# Mutating a minibinder against an OmpR/PhoB-type domain

The target was an OmpR/PhoB-type domain-containing protein from Lachnospiraceae.

Target sequence: MLSVLSDEIGFEPVQSVTSPILSFPGLEIKLYQRRVLRDGEDISLTRLEYGTLAYLASSPGRVFTQEQIFEAVWDMNSDSCHSSVVNVICNLRKKIELDSKNPAYIKTLLGVGYKFGMERSGG

Starting binder sequence: SAFAERFRFEYGGRVYTKAEMIAALEEIRGKLPGSDAAEFEEVLDYFRRVEDPEQARELFRAMMRVLQ

This is the structural model for those sequences.
Amino acid sequence: MLSVLSDEIGFEPVQSVTSPILSFPGLEIKLYQRRVLRDGEDISLTRLEYGTLAYLASSPGRVFTQEQIFEAVWDMNSDSCHSSVVNVICNLRKKIELDSKNPAYIKTLLGVGYKFGMERSGG
Amino acid sequence: SAFAERFRFEYGGRVYTKAEMIAALEEIRGKLPGSDAAEFEEVLDYFRRVEDPEQARELFRAMMRVLQ
């Protein structure tokens, strides 16, 4: 998942590979800090909300089923008594979307799954 | 070819090529009301471009169940 302490062993692969920040219009995800900024202001997300957002936003435009999201984000040891993927998406939208009834970031695709609907800024 | 092998998938006792998958999904789109059909078409357009066999299998399973 996040290699929060990976810089303590070395610096070569993390520094040269990819940006530690996912940038989209109006939204930034700082992966090393596990921070999300909407229009420059910090947004407080639960662990599942952050994990879901980061997972989808790391592959913009890719469609993920609920099962794929669950398997990638939920930890069976820690999350056994947790909200469903649908509930986490709903709460996440309330926090990051400008208009949750017309979402721009996290899109639902009829009976199939979800995708992150914006392209990264700069690229 | 790698593309031909990527798009073979057994579903419901039948083996589908990519073209047969698309045809089956187009049949489902035809049965959906207006806004649902448009949303399904968006996913179908994505499916047409998918080159990862695992992604194609997962999407096909999900899309085939939309009317079930």

All structures and outcomes here were computed, not measured in a laboratory.

## Design 1: glutamate 39 to isoleucine, aspartate 52 to tyrosine, leucine 59 to tyrosine

Binder Glu39 touched target Leu109 and Leu110, hydrogen-bonding to the latter's backbone. Binder Leu59 met target Val63, while Asp52 had no stable partner. The predicted interaction lost strength against the starting design. No reliable binding arrangement emerged, perhaps because isoleucine could not supply the hydrogen bond or tyrosine crowded position 59.

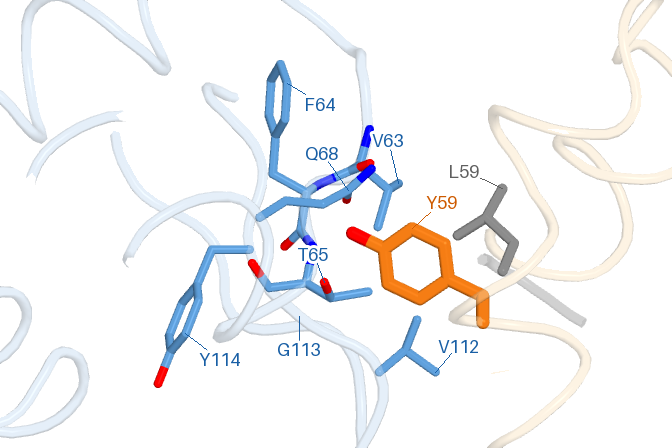
Leucine 59 to tyrosine, overlaid on the earlier pose near target Val63 and Thr65, with the old side chain gray, the new orange and target residues blue. These views use one predicted model apiece and draw its polar contacts as dashes; a bond that most other predictions lack is treated as absent in the text.

## Design 2: aspartate 52 to glutamate, glutamine 55 to asparagine

Binder Gln55 hydrogen-bonded to target Gln68 and the Val63 backbone; the binder's Asp52 lay unpartnered in a loop. With both mutations introduced, the modelled complex was weaker. Its geometry was too uncertain to implicate either one.

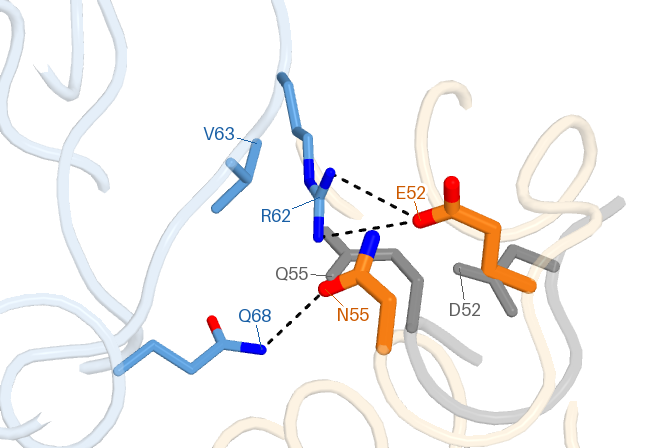
Glutamine 55 to asparagine and aspartate 52 to glutamate, with target Arg62, Val63 and Gln68.

## Design 3: glutamate 39 to aspartate, alanine 62 to asparagine

Binder Glu39 reached the target's Leu110 backbone, and binder Ala62 touched target Val112. Following these mutations, predicted binding was less tight. Placement was unresolved; aspartate may have been too short, or asparagine too polar beside valine.

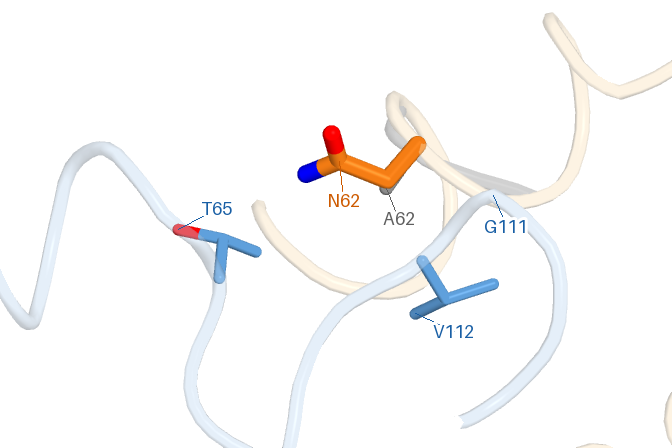
Alanine 62 to asparagine, overlaid on the earlier pose near target Thr65 and Val112.

## Design 4: glutamate 42 to alanine, valine 66 to isoleucine

Binder Glu42 touched target Leu109 and formed a salt bridge with Lys115, while binder Val66 met target Leu110. The computed result was a probable impairment. No dependable arrangement emerged, possibly because alanine could not maintain the charge pair.

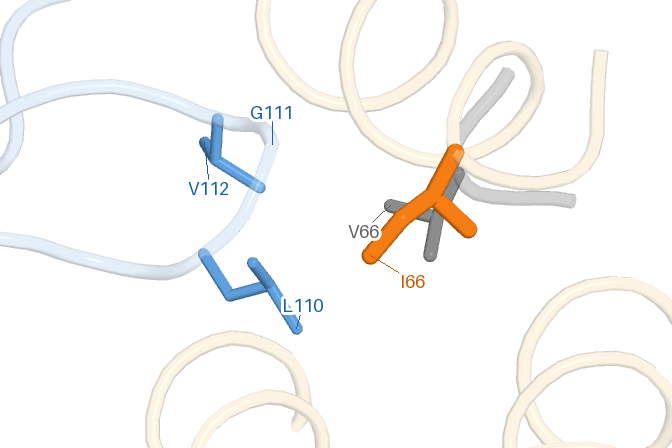
Valine 66 to isoleucine, with target Leu110, Gly111 and Val112.

## Design 5: leucine 32 to phenylalanine, valine 43 to leucine, glutamate 58 to serine

Binder Leu32 grazed target Leu110, and Val43 touched target Leu109 and Val112. Binder Glu58 lay against target Gln68, near Glu67. The variant behaved as an improved binder in the prediction and became the current lead.

Binder Phe32 and Phe40 now met target Leu110, which Glu39 and Val66 stopped packing against, and Leu43 added target Val63 and Leu110. Binder Tyr46 gained a hydrogen bond to the target's Val63 backbone. Fuller hydrophobic packing and relief of repulsion between the glutamates may both have helped.

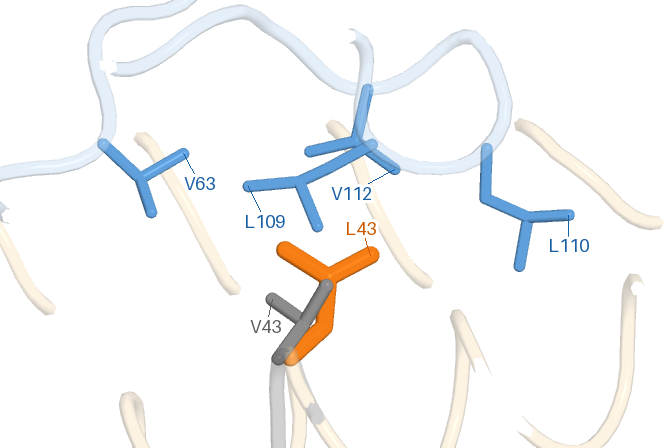
Valine 43 to leucine, with target Val63, Leu109, Leu110 and Val112.

## Design 6: glycine 30 to alanine, valine 66 to glutamine

Binder Gly30 had no lasting contact, and Val66 now only brushed target Leu110 and Val112. Predicted affinity rose, and both mutations were kept. Binder Gln66 rested against target Gly111 and Val112, and Glu39 packed against target Leu109 and Leu110. Glutamine's reach, or alanine's stabilization of helix 2, could explain the gain.

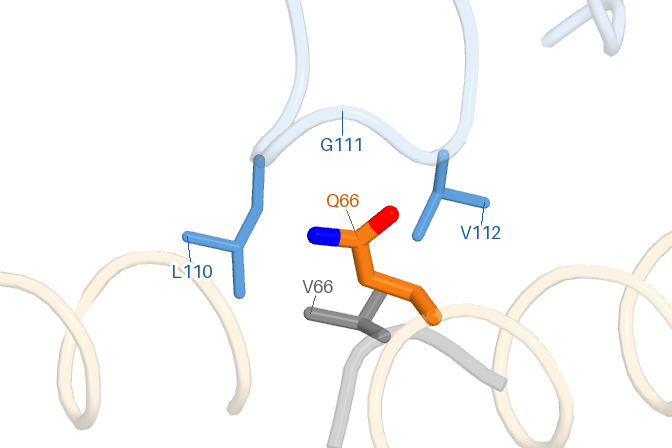
Valine 66 to glutamine, with target Leu110, Gly111 and Val112.

## Design 7: proline 33 to serine, proline 53 to alanine, glutamine 55 to asparagine

Neither binder proline engaged the target, whereas Gln55 hydrogen-bonded to target Val63 and Gln68. The predicted interaction gained strength over the current lead, and all three mutations were carried forward.

Binder Asn55 preserved both bonds, Asp52 gained a salt bridge with target Arg62, and Ser58 hydrogen-bonded to target Thr65, although some hydrophobic contacts were lost. Removing Pro53 may have let the start of binder helix 4 settle differently.

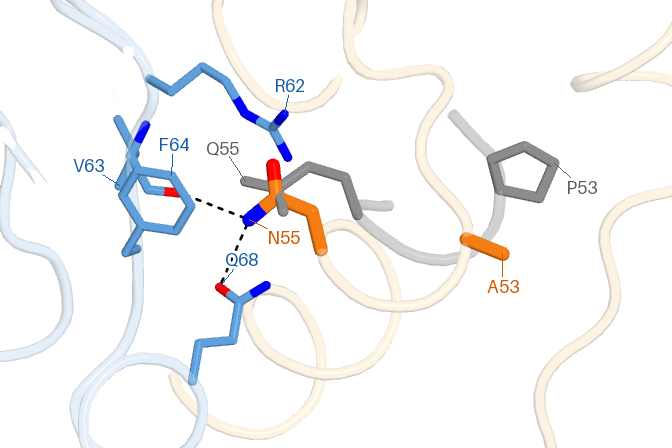
Glutamine 55 to asparagine and proline 53 to alanine, with target Arg62, Val63 and Gln68.

## Design 8: leucine 43 to serine, asparagine 55 to aspartate, leucine 59 to lysine

Binder Leu43 touched target Leu109 and Leu110, Asn55 bonded to target Val63 and Gln68, and Leu59 met target Thr65. With these mutations, the modelled complex was much weaker.

The binder shifted. Its Ser43 hydrogen-bonded to the target's Leu110 backbone as Glu39 let go, Lys59 lay against target Val63, Thr65 and Val112, and Asp55 disengaged. Aspartate's lack of a hydrogen-bond donor and the loss of both leucines probably contributed.

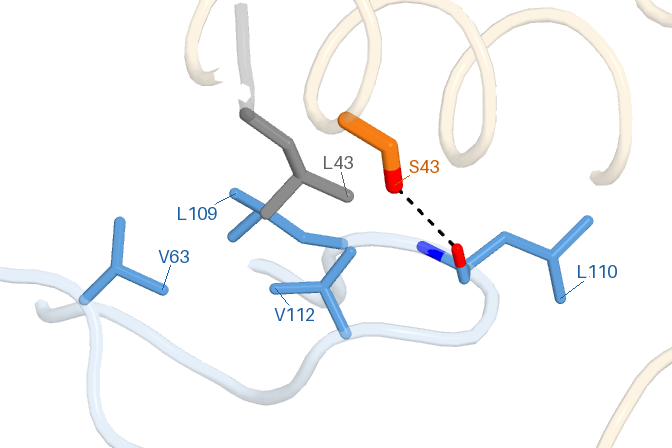
Leucine 43 to serine, with target Leu109 and Leu110.

## Design 9: aspartate 52 to glutamate, leucine 59 to phenylalanine

Binder Asp52 paired with target Arg62, and Leu59 touched target Thr65. Following these mutations, the design was expected to bind far less tightly. It could not be placed reliably; either larger side chain may have spoiled a close fit.

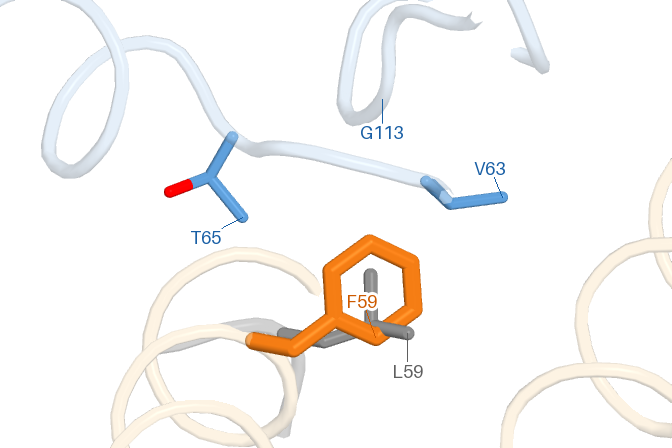
Leucine 59 to phenylalanine, overlaid on the earlier pose near target Val63 and Thr65.

## Design 10: serine 58 to asparagine, methionine 63 to isoleucine, glutamine 66 to aspartate

Binder Ser58 hydrogen-bonded to target Thr65 and Glu67, while binder Met63 and Gln66 skimmed target Val112. The prediction was a severe impairment. No clear arrangement remained, possibly reflecting disruption of serine's bonds or a helix destabilized by the replacements.

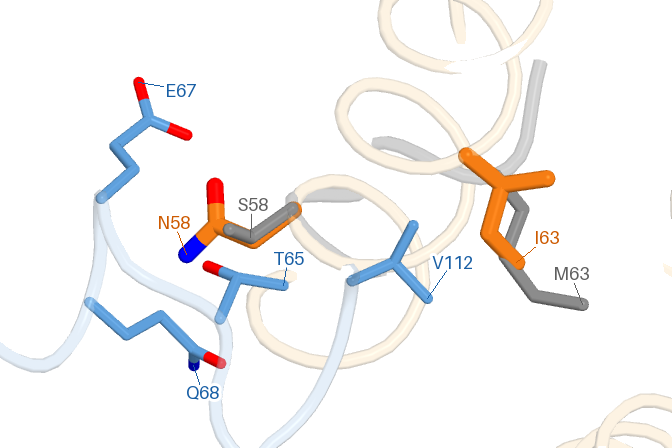
Serine 58 to asparagine and methionine 63 to isoleucine, overlaid on the earlier pose near target Thr65, Glu67 and Val112.

## Design 11: isoleucine 22 to valine, phenylalanine 40 to tyrosine

Binder Phe40 touched target Leu110, while Ile22 had no target partner. The variant was modelled as an improved binder and became the current lead. Binder Tyr40 retained the aromatic packing and Val22 stayed unengaged, so contacts did not explain the gain.

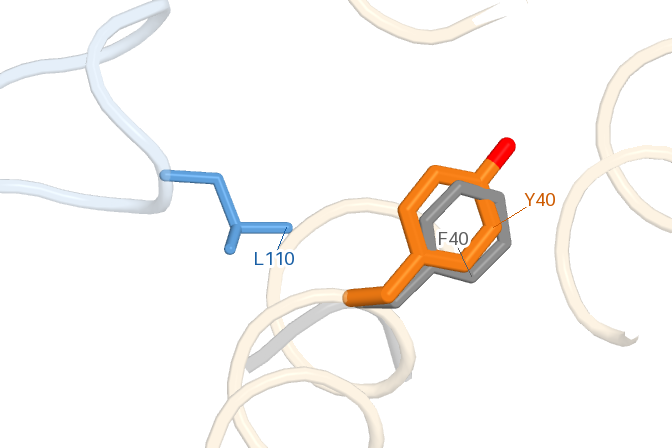
Phenylalanine 40 to tyrosine, with target Leu110.

## Design 12: phenylalanine 9 to tyrosine, glutamate 41 to glutamine

Neither binder residue consistently touched the target. Predicted affinity fell sharply. The replacements also stayed clear, but binder Leu67 lost its packing against target Leu110 and Val112, suggesting an indirect effect through the fold.

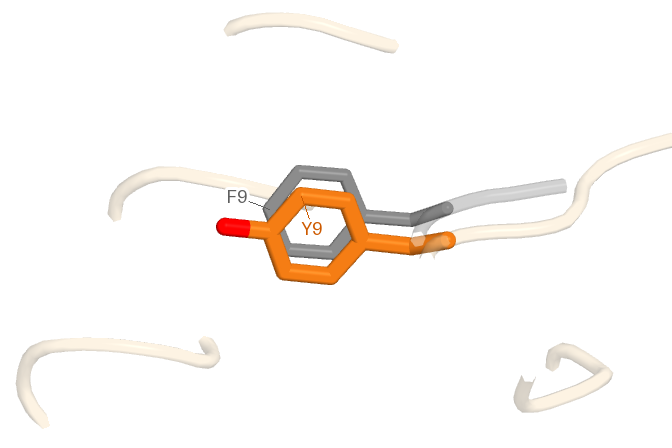
Phenylalanine 9 to tyrosine, with no target residue close enough to draw.

## Design 13: glutamate 54 to alanine, leucine 67 to valine

Binder Glu54 sat near the like-charged target Glu71, and binder Leu67 touched target Leu110 and Val112. The predicted interaction lost much of its strength. Binder Val67 lost contact, Ala54 merely grazed target Gln68, and Asn55 lost its bond to target Val63. Valine's shorter reach may have outweighed any relief of repulsion.

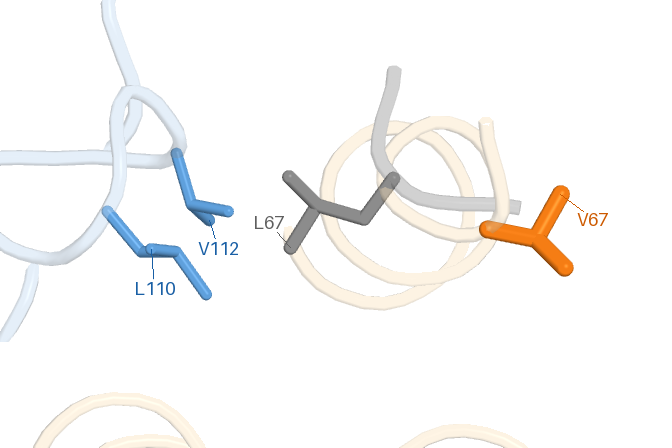
Leucine 67 to valine, with target Leu110 and Val112.

## Design 14: glutamate 39 to tryptophan, glutamate 42 to tyrosine

Binder Glu39 bonded to the target's Leu110 backbone, and Glu42 paired with target Lys115. When the aromatics were introduced, the computed complex was far weaker. Its geometry was unresolved, plausibly because bulky rings could not reproduce those polar links.

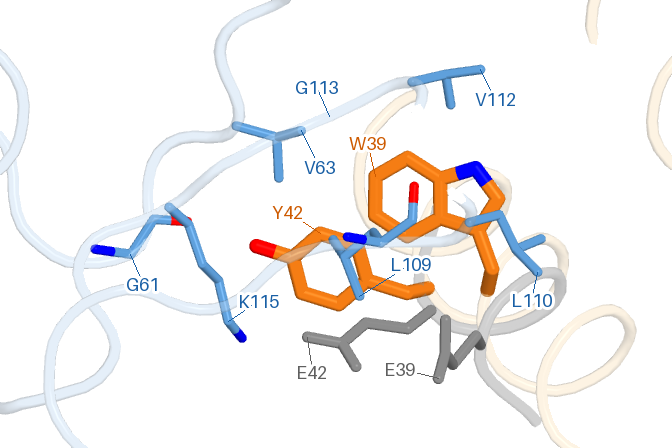
Glutamate 39 to tryptophan and glutamate 42 to tyrosine, overlaid on the earlier pose near target Leu109, Leu110 and Lys115.

## Design 15: tyrosine 40 to valine, alanine 62 to isoleucine

Binder Tyr40 rested on target Leu110, and binder Ala62 brushed target Thr65 and Val112. Following these mutations, predicted binding was much looser. Placement was uncertain; losing the ring or crowding position 62 could have been responsible.

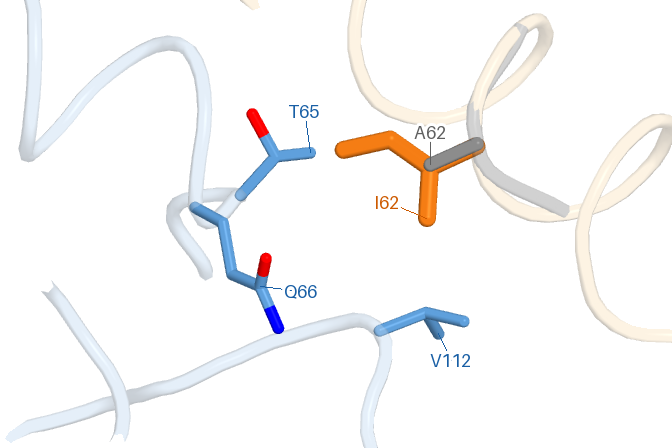
Alanine 62 to isoleucine, overlaid on the earlier pose near target Thr65 and Val112.

## Design 16: aspartate 52 to alanine, leucine 67 to serine

Binder Asp52 paired with target Arg62, and binder Leu67 met target Leu110 and Val112. The calculation indicated a major impairment. No trustworthy arrangement emerged, probably because a salt bridge and a hydrophobic contact were removed together.

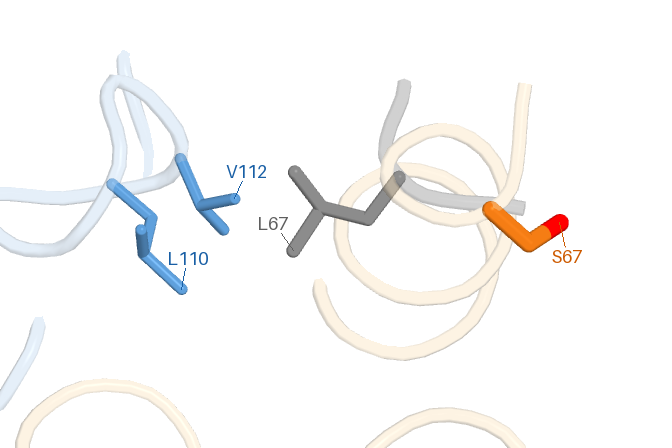
Leucine 67 to serine, with target Leu110 and Val112.

## Design 17: lysine 18 to phenylalanine, serine 35 to lysine

Binder Lys18 in helix 2 and Ser35 in helix 3 lacked persistent target contacts. The variant behaved as a better binder in the prediction and became the current lead. Neither replacement engaged the target, leaving the gain unexplained.

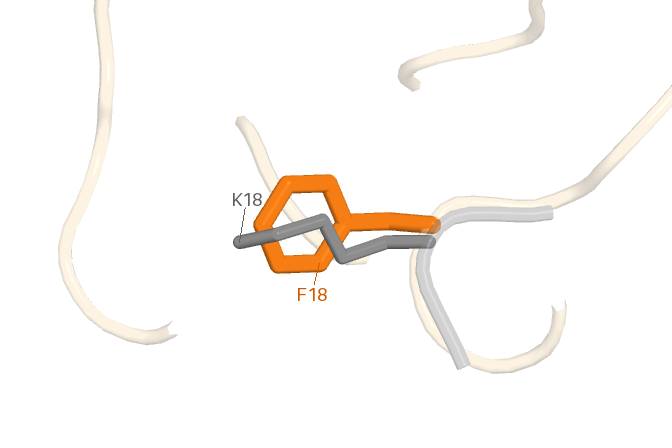
Lysine 18 to phenylalanine, with no target residue close enough to draw.

## Design 18: leucine 43 to tyrosine, leucine 59 to isoleucine

Binder Leu43 touched target Leu109 and Leu110, and Leu59 met target Thr65. Computed affinity dropped steeply. The binder had no well-defined placement; tyrosine may have been too large, or isoleucine's branching poorly accommodated.

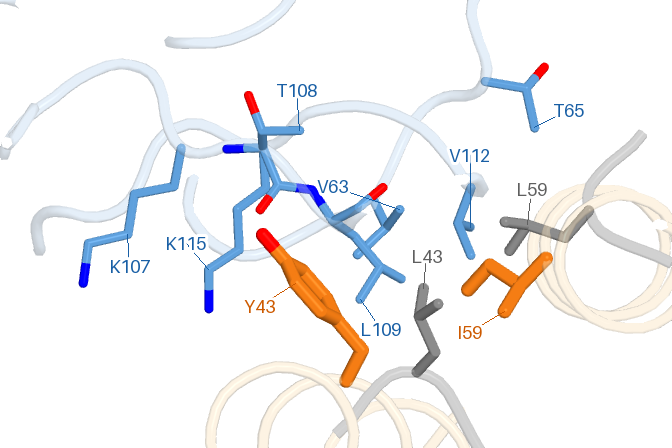
Leucine 43 to tyrosine and leucine 59 to isoleucine, with target Val63, Thr65 and Leu109.

## Design 19: tyrosine 40 to asparagine, glutamate 42 to methionine

Binder Tyr40 touched target Leu110, while Glu42 engaged target Leu109 and Lys115. The predicted interaction was far weaker than the current lead's. No reliable geometry emerged, plausibly because both aromatic packing and charge pairing were lost.

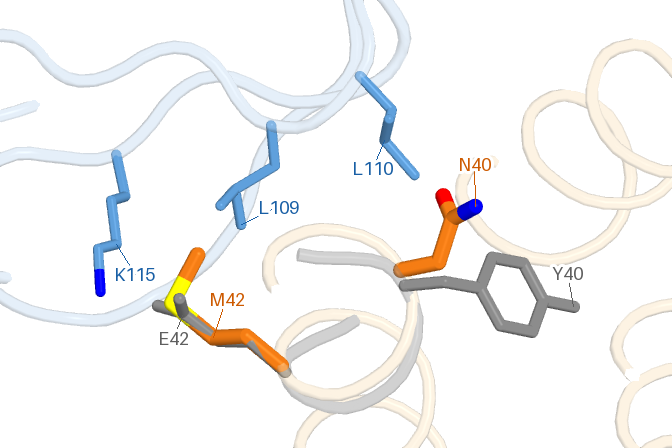
Glutamate 42 to methionine and tyrosine 40 to asparagine, overlaid on the earlier pose near target Leu109, Leu110 and Lys115.

## The final design and the target's preferences

Design 17 was the best overall, combining its mutations with those of designs 5, 6, 7 and 11. It was predicted to bind far better than the start, through a confidently modelled interface.

Final sequence: SAFAERFRFEYGGRVYTFAEMVAALEEIRAKFSGKDAAEYEELLDYFRRVEDAENARSLFRAMMRQLQ

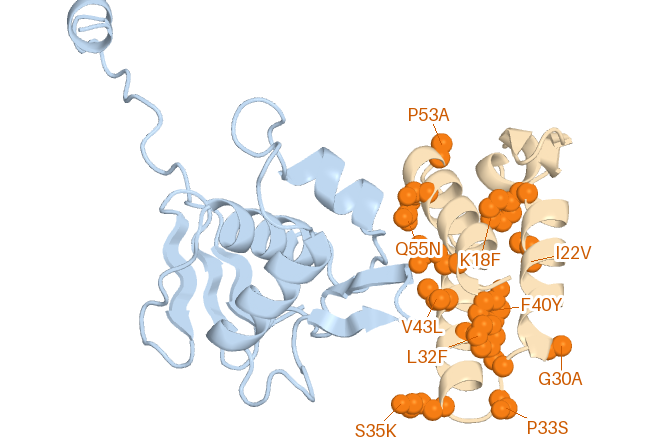
The final complex, with the target pale blue, the binder pale orange and side chains that differ from the start as orange spheres.

The predictions favored hydrophobic cover for target Leu109, Leu110 and Val112: aromatic rings at binder positions 32 and 40, and leucines at 43 and 67. Beside this patch, they favored binder Glu39 for the target's Leu110 backbone and Glu42 for target Lys115.

Across the more polar surface, the favored binder paired Asp52 with target Arg62 and Arg61 with target Glu67. Its Tyr46 and Asn55 hydrogen-bonded to the target's Val63 backbone, and its small, neutral Ser58 to target Thr65 and Glu67.

The predictions disfavored designs that replaced binder Glu39, Glu42, Asp52 or Leu59, enlarged Ala62, shortened Leu67, removed the ring at 40, or put serine or tyrosine at 43. Because every design combined mutations, these preferences for individual positions remain inferences.